Scientist: The target is a CENP-V/GFA domain-containing protein from a Rhodospirillaceae bacterium: MTDSRTGRCQCKAVDYEFTGLPRTVHACHCSECQKRSGSAFGLTMVVGKDSFVLNGKLTTYVRVSDSGQRVTAYFCPMCGSPIYGELERFPDIVAIRPGTLDDTSWFKPERHIWTSSAQNWFEFPEGCEGLPKGRW

The starting binder is a nanobody, numbered sequentially along its chain: EVQLQESGGGLVQAGGSLRLSCAASGSISSHGSAGWYRQAPGKQREVVAVIYAGDYTLYVDSVKGRFTISRDNAKNTVYLQMNSLKPEDTAVYYCNVLVYYDPFDFEWGKGTLVTVSS

This is the structural model for those sequences.
Amino acid sequence: MTDSRTGRCQCKAVDYEFTGLPRTVHACHCSECQKRSGSAFGLTMVVGKDSFVLNGKLTTYVRVSDSGQRVTAYFCPMCGSPIYGELERFPDIVAIRPGTLDDTSWFKPERHIWTSSAQNWFEFPEGCEGLPKGRW
Amino acid sequence: EVQLQESGGGLVQAGGSLRLSCAASGSISSHGSAGWYRQAPGKQREVVAVIYAGDYTLYVDSVKGRFTISRDNAKNTVYLQMNSLKPEDTAVYYCNVLVYYDPFDFEWGKGTLVTVSS
Repeated sequence: MTDSRTGRCQCKAVDYEFTGLPRTVHACHCSECQKRSGSAFGLTMVVGKDSFVLNGKLTTYVRVSDSGQRVTAYFCPMCGSPIYGELERFPDIVAIRPGTLDDTSWFKPERHIWTSSAQNWFEFPEGCEGLPKGRW
Repeated sequence: EVQLQESGGGLVQAGGSLRLSCAASGSISSHGSAGWYRQAPGKQREVVAVIYAGDYTLYVDSVKGRFTISRDNAKNTVYLQMNSLKPEDTAVYYCNVLVYYDPFDFEWGKGTLVTVSS
């Protein structure tokens, strides 16, 4: 496939591929995404589940979001790299952690969400839309 | 609560052009992404082009340089200009639109058939 993208965890025990283009790429500044990423925000790339194939064993963490749905995070049990997540209300998509892609030169976040929780030092890029909160 | 209606499909000879439109009933956010997808008989639906917030665009390699995605937020409409059409472009074309302030909530249109004859 000419439009395939590959990624892997830090230790390479888990790898994946998706085809085509992301539906959206966003930076989420909510406190849960800060904790999960160990960073100022969580970067998320949304792709169709049917376009996504993964090899290797992952472990999971399940939480209930602010909107009340189950959110499952998948990460490598050997190195801890977060790989992707699934949202109960949106079974047709997967939410990739795009820092795990082999080539990170072709995408950028189109918007920032939960900006009301953003760390005080963070400056939002010009032309990038910011949403104070999300509903999901 | 948002309904999408595609139009502009039809039969065209190879080398020809078509312009697809996807009109939304109800509020779609200028903050959301929209995309065109296609499904040929017996194949999985595949993305063709996506327009993101701020009108940043990406295309799959097979249509790059031939297709242009655009939108008119005032009309709640997404377009796909298809030039230099090939028989391999024959498919049902669907739009897919982020219909609310939620990075995960997308709606699909009903589809419009494009047939490219050799």

Where do they meet?

Colleague: The binder's CDR3 puts Phe104 among target His26, Val46, Leu87, Phe90, Ile93 and Trp136. CDR2 lies against target Leu21, Pro22, Trp106 and Glu110, while CDR1 reaches target Arg23 and Glu129. All structures and outcomes here are computed predictions, untested by experiment.

Scientist: Do the binder swaps G32L, Y52L, L58V and F106K together make the association less stable?

Colleague: Yes, far less stable in the prediction, with no reliable pose. Tyr52 originally hydrogen-bonds to the backbone of target Pro22, and Phe106 rests against target Arg23 and Thr24. Removing those rings may be costly, but no swap is isolated.

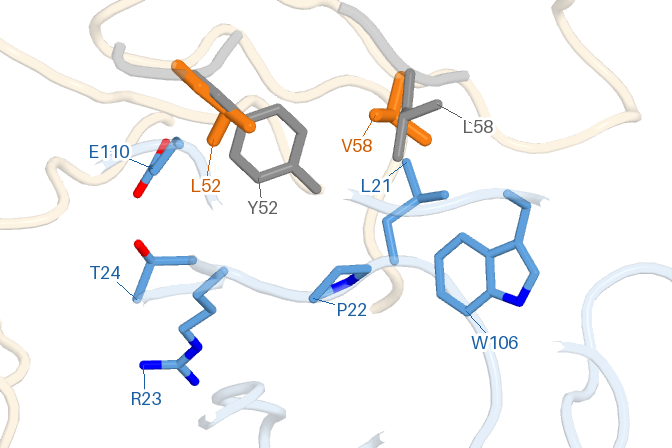
Y52L and L58V overlaid on the earlier pose near target Leu21, Pro22 and Trp106, with old side chains gray, new ones orange and target residues blue. These views use one predicted model apiece and draw its polar contacts as dashes; a bond that most other predictions lack is treated as absent in the text.

Scientist: What consequence does L98N have?

Colleague: Predicted binding becomes stronger. Leu98 only grazes target Arg111, whereas asparagine hydrogen-bonds to it, so a small polar group seems to suit this charged neighbor. Binder Pro103 also gains a backbone bond to target Thr24, though it leaves Trp136. This becomes the parent sequence, the best so far and the basis for further swaps.

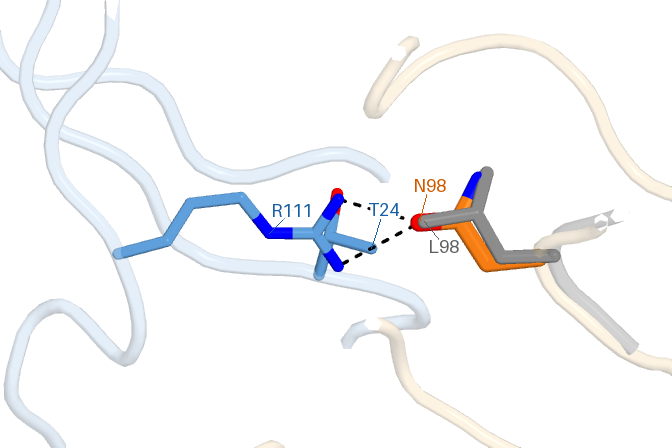
L98N beside target Thr24 and Arg111.

Scientist: Would N98P, Y100W, Y101E and D105Y hurt how the binder sticks?

Colleague: Yes, they're predicted to hurt badly. Trp100 gains contact with target Glu129 and Leu131, but Glu101 largely loses the tyrosine's hold on Leu131. Pro98 cannot hydrogen-bond to target Arg111, and the bond to target Thr24 disappears too, plausibly undoing the previous gain.

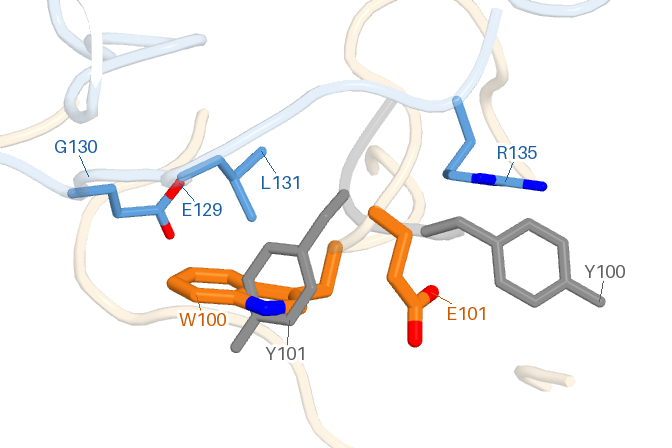
Y100W and Y101E near target Glu129 and Leu131.

Scientist: Does T57P enhance binding?

Colleague: No, it reduces predicted binding. Neither residue touches the target steadily, so contacts don't explain it. Proline may strain the CDR2 backbone.

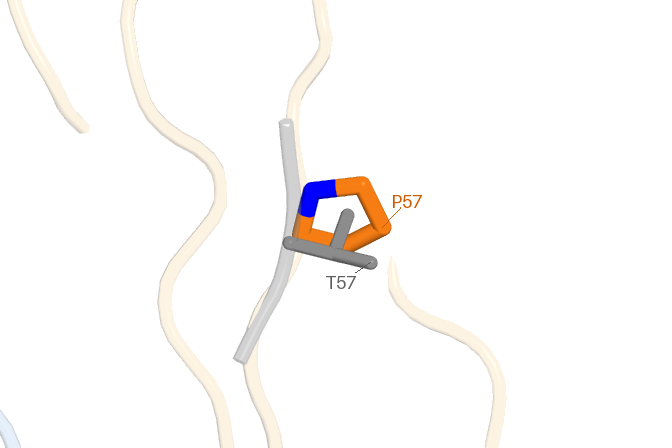
T57P, with no target residue close enough to draw.

Scientist: How would you describe the impact of Y56S?

Colleague: Negligible, most likely. Tyr56 leans on target Lys108 and serine makes no lasting contact, so that packing appears dispensable. The parent sequence stays.

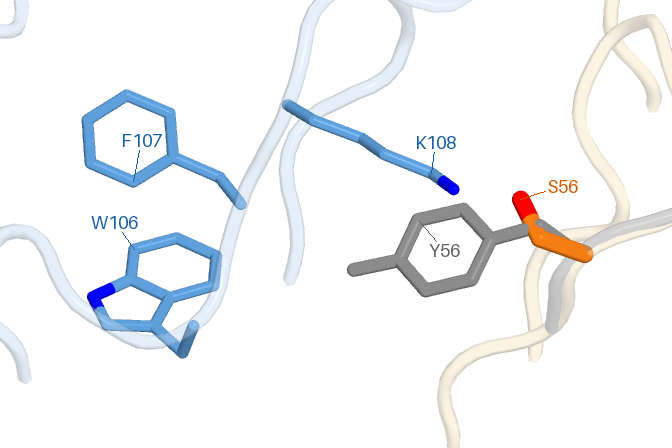
Y56S near target Trp106 and Lys108.

Scientist: Do H31I, A53L, Y56R and D105Y destabilize the association?

Colleague: No, predicted stability is about the same. Ile31 loses histidine's hydrogen bond to target Glu129, while Leu53 keeps its backbone bond to target Glu110 and extends to Arg111 and Glu129. Arg56 bonds to target Trp106's backbone, and Tyr105 meets target Phe90 as aspartate does. Gains and losses may cancel; none is kept.

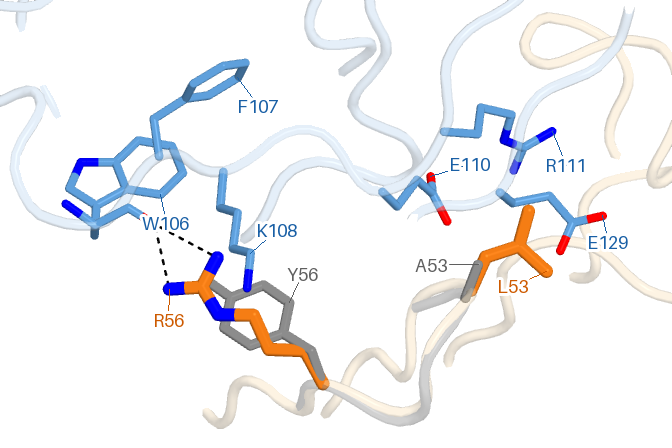
A53L and Y56R near target Trp106, Glu110, Arg111 and Glu129.

Scientist: What follows from S33R, Y56F, F104Y and D105W?

Colleague: Modelled binding becomes weaker. Positions 33, 56 and 105 keep their partners, and Tyr104 gains a hydrogen bond to target His26 while losing Thr44. A hydroxyl may fit poorly in that mostly nonpolar pocket, though the other swaps could be responsible.

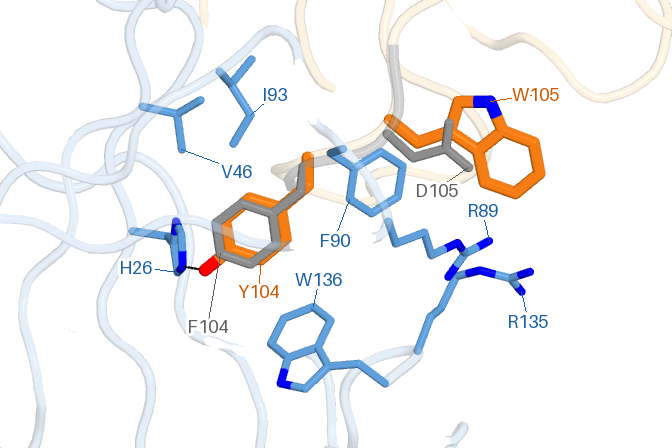
F104Y and D105W near target His26, Val46, Phe90 and Ile93.

Scientist: Would Y56R, Y59L, Y100K and F106Y hurt?

Colleague: Yes, they're expected to hurt greatly. Tyr106 keeps target Arg23 but loses Thr24, Lys100 gives up a faint contact with target Arg111, and position 59 still only brushes target Leu21. Arg56 bonds to target Lys108's backbone. Since step six tolerates that arginine, suspicion falls more on the others.

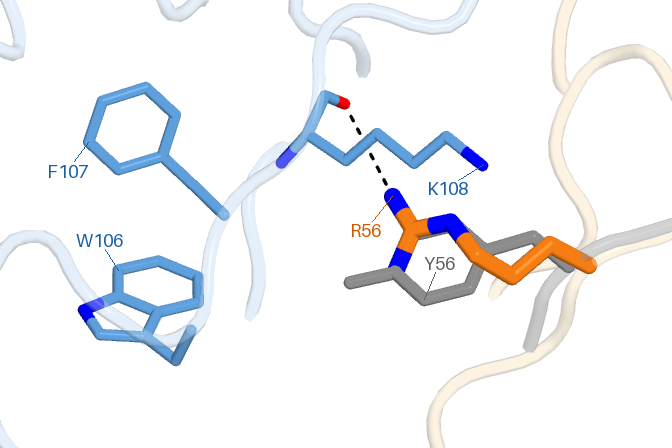
Y56R near target Trp106 and Lys108.

Scientist: Do S30R, A53L, Y101P and D102N enhance binding?

Colleague: Yes, they enhance predicted binding. Arg30 forms a salt bridge with target Glu129, where serine has no steady partner. Leu53 again reaches beyond alanine to target Arg111 and Glu129. Pro101 keeps target Leu131, adds Trp136 and makes a backbone bond to Arg111, perhaps by stiffening the loop. Asn102 settles against target Phe90 and Trp136, which aspartate only skims. The credit can't be divided here, and all four enter the parent sequence.

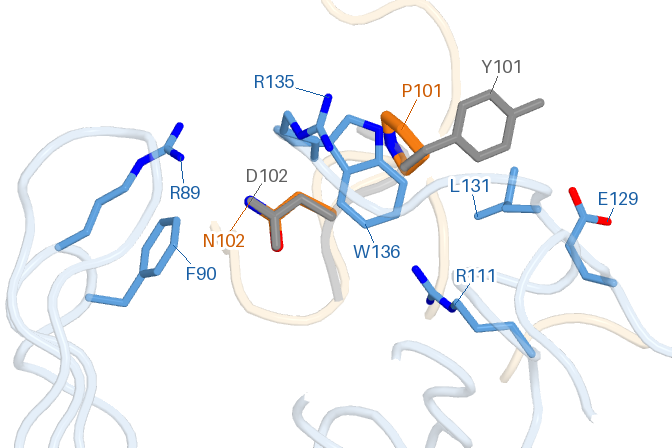
D102N and Y101P near target Phe90, Arg111, Leu131 and Trp136.

Scientist: What is the impact of Y56R, N98P, N102D and D105Y?

Colleague: Strongly negative, most likely. Pro98 gives up the bond to target Arg111 and contact with Thr24, Asp102 withdraws from target Phe90 and Trp136, and binder Arg30 loses its salt bridge. Step six tolerates Y56R and D105Y, while both variants containing N98P fare badly, which makes proline the leading suspect.

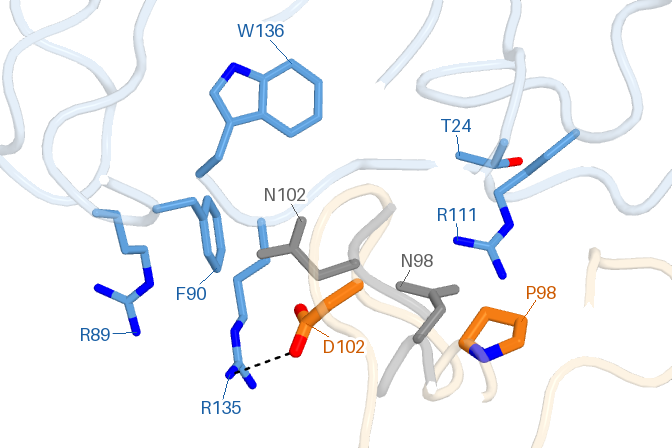
N102D and N98P near target Thr24, Phe90, Arg111 and Trp136.

Scientist: Do S33G, L53I, L58Q and P103S make the association less stable?

Colleague: Yes, much less stable in the model. Gly33 loses serine's bond to target Arg23's backbone, and Ile53 packs less against target Glu110. Ser103 abandons proline's contacts with target Thr24, His26, Arg111 and Trp136. Gln58 gains a bond to target Trp106's backbone, apparently too little compensation.

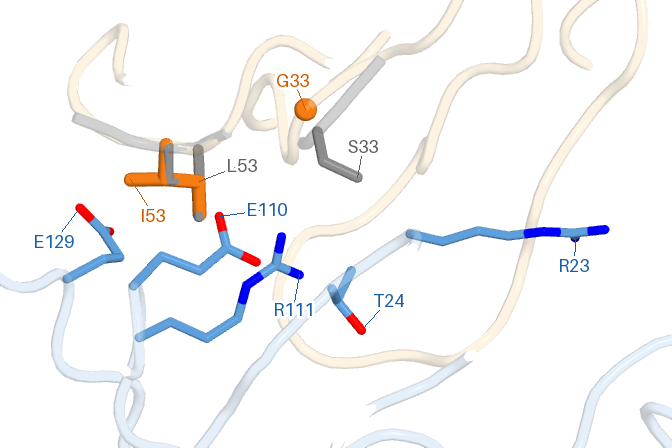
L53I and S33G near target Arg23, Glu110 and Arg111.

Scientist: What does L58E do?

Colleague: Computed binding becomes weaker. Leucine touches target Leu21 and Trp106, while glutamate keeps only Leu21, and binder Tyr56 loses its bond to target Trp106's backbone. A charge probably suits this greasy patch poorly.

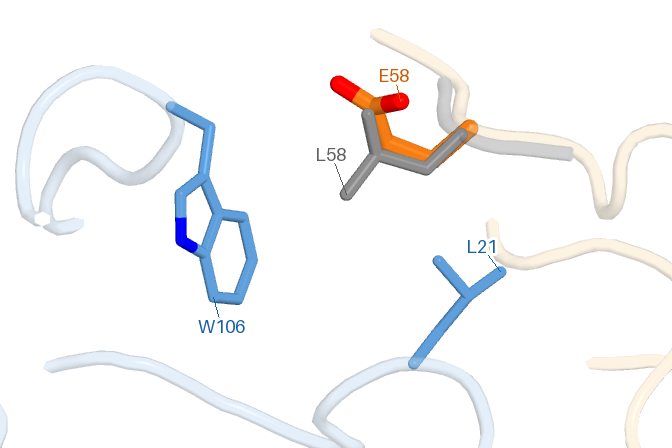
L58E beside target Leu21 and Trp106.

Scientist: Would L53Y, L58Y, Y59G and N102I hurt?

Colleague: Yes, they're predicted to hurt considerably. Tyr53 shifts from target Arg111 toward Gly127 and Cys128, and binder Arg30's salt bridge vanishes. Tyr58 loses target Trp106, Gly59 drops a marginal contact, and Ile102 keeps asparagine's partners. The new rings may be too bulky, but that isn't isolated.

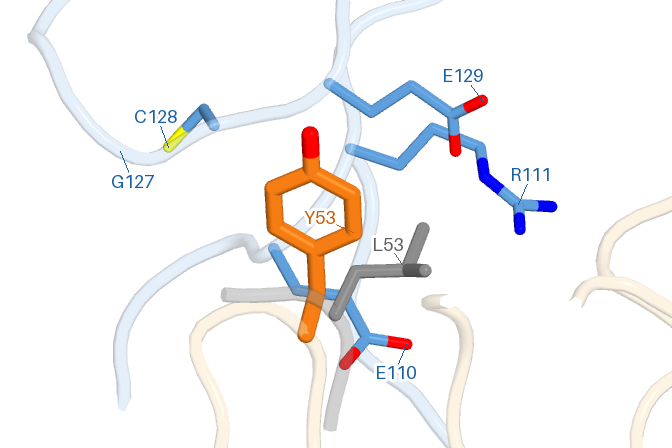
L53Y near target Glu110, Arg111, Gly127, Cys128 and Glu129.

Scientist: Does N102D alone enhance binding?

Colleague: No, predicted binding is essentially unaltered. Aspartate keeps target Trp136 and loses Phe90. That suggests the other swaps account for most of step nine's gain and step ten's loss. Asn102 stays.

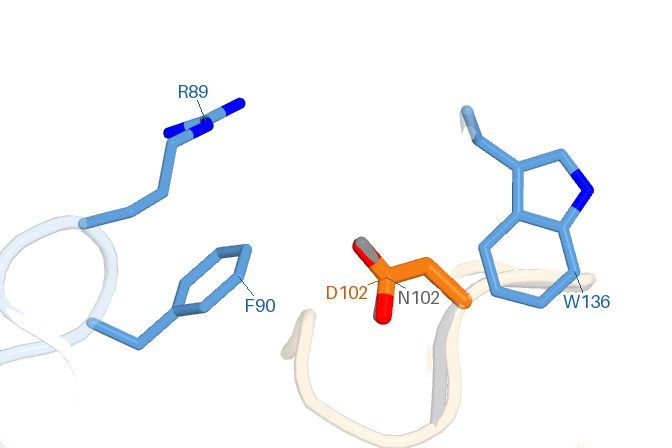
N102D near target Phe90 and Trp136.

Scientist: How would you describe the impact of P103Q?

Colleague: Very negative, most likely. Proline touches target His26, Arg111 and Trp136 and makes a backbone bond to Thr24; glutamine retains only His26. Binder Asn98 and Tyr100 lose contacts too, as in the P103S variant, suggesting that the ring both fills this spot and shapes CDR3.

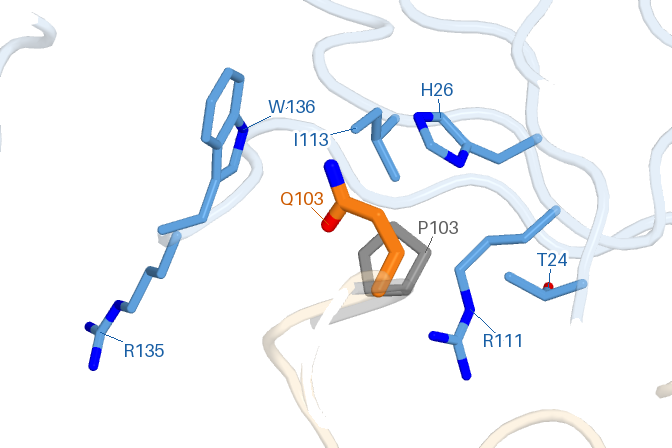
P103Q near target Thr24, His26, Arg111 and Trp136.

Scientist: Do Y52G, L53V, Y59H and F106Y destabilize the association?

Colleague: Yes, severely by prediction, leaving no dependable pose. Glycine removes the side chain that meets target Pro22 and Glu110, valine shortens Leu53, and tyrosine adds a hydroxyl near target Val46 and Ile93. Any could contribute, though both variants lacking Tyr52 lose their pose.

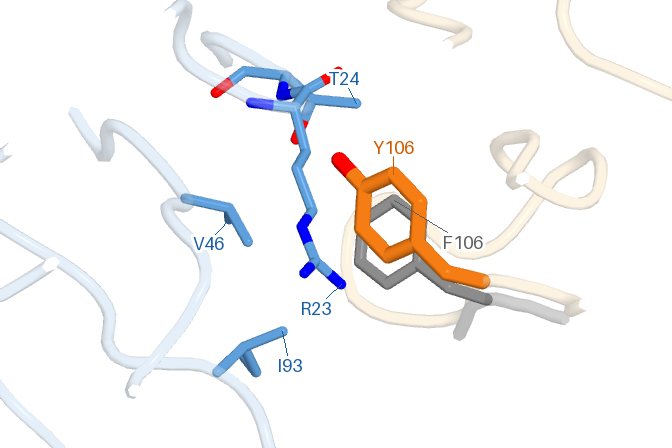
F106Y near target Arg23, Thr24, Val46 and Ile93.

Scientist: Which design is best overall?

Colleague: The one from step nine, carrying S30R, A53L, L98N, Y101P and D102N. Its interface is confidently modelled, and its predicted binding is far better than the start's: EVQLQESGGGLVQAGGSLRLSCAASGSISRHGSAGWYRQAPGKQREVVAVIYLGDYTLYVDSVKGRFTISRDNAKNTVYLQMNSLKPEDTAVYYCNVNVYPNPFDFEWGKGTLVTVSS

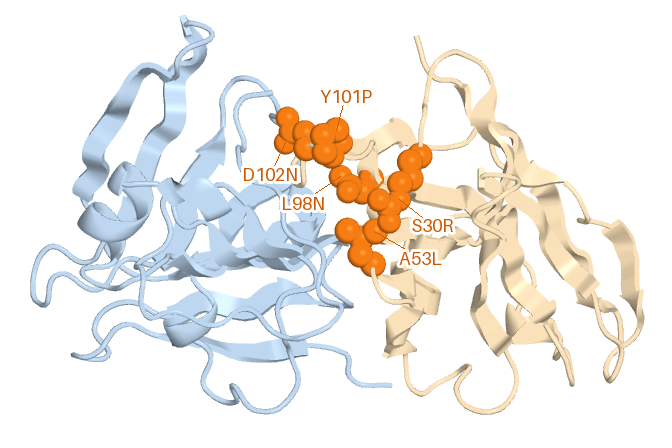
The final complex, with the target pale blue, the binder pale orange and side chains differing from the start as orange spheres.

Scientist: So what does this target want from a binder?

Colleague: Single swaps give the clearest evidence. The predictions favor a small hydrogen-bonding residue, Asn98, facing target Arg111; a compact, rigid Pro103 against target His26 and Trp136; and nonpolar Leu58 on target Leu21 and Trp106.

Grouped swaps more tentatively support a positive Arg30 opposite target Glu129, a medium-sized Leu53 beside target Glu110, and Pro101 against target Leu131. They also favor keeping Ser33 and Tyr52 for their bonds to the target backbone, and Phe104 and Phe106 against its nonpolar surface.

Binder positions 56 and 102 appear tolerant. The predictions argue against proline at 57 and probably 98, glutamate at 58, and flexible polar replacements for Pro103.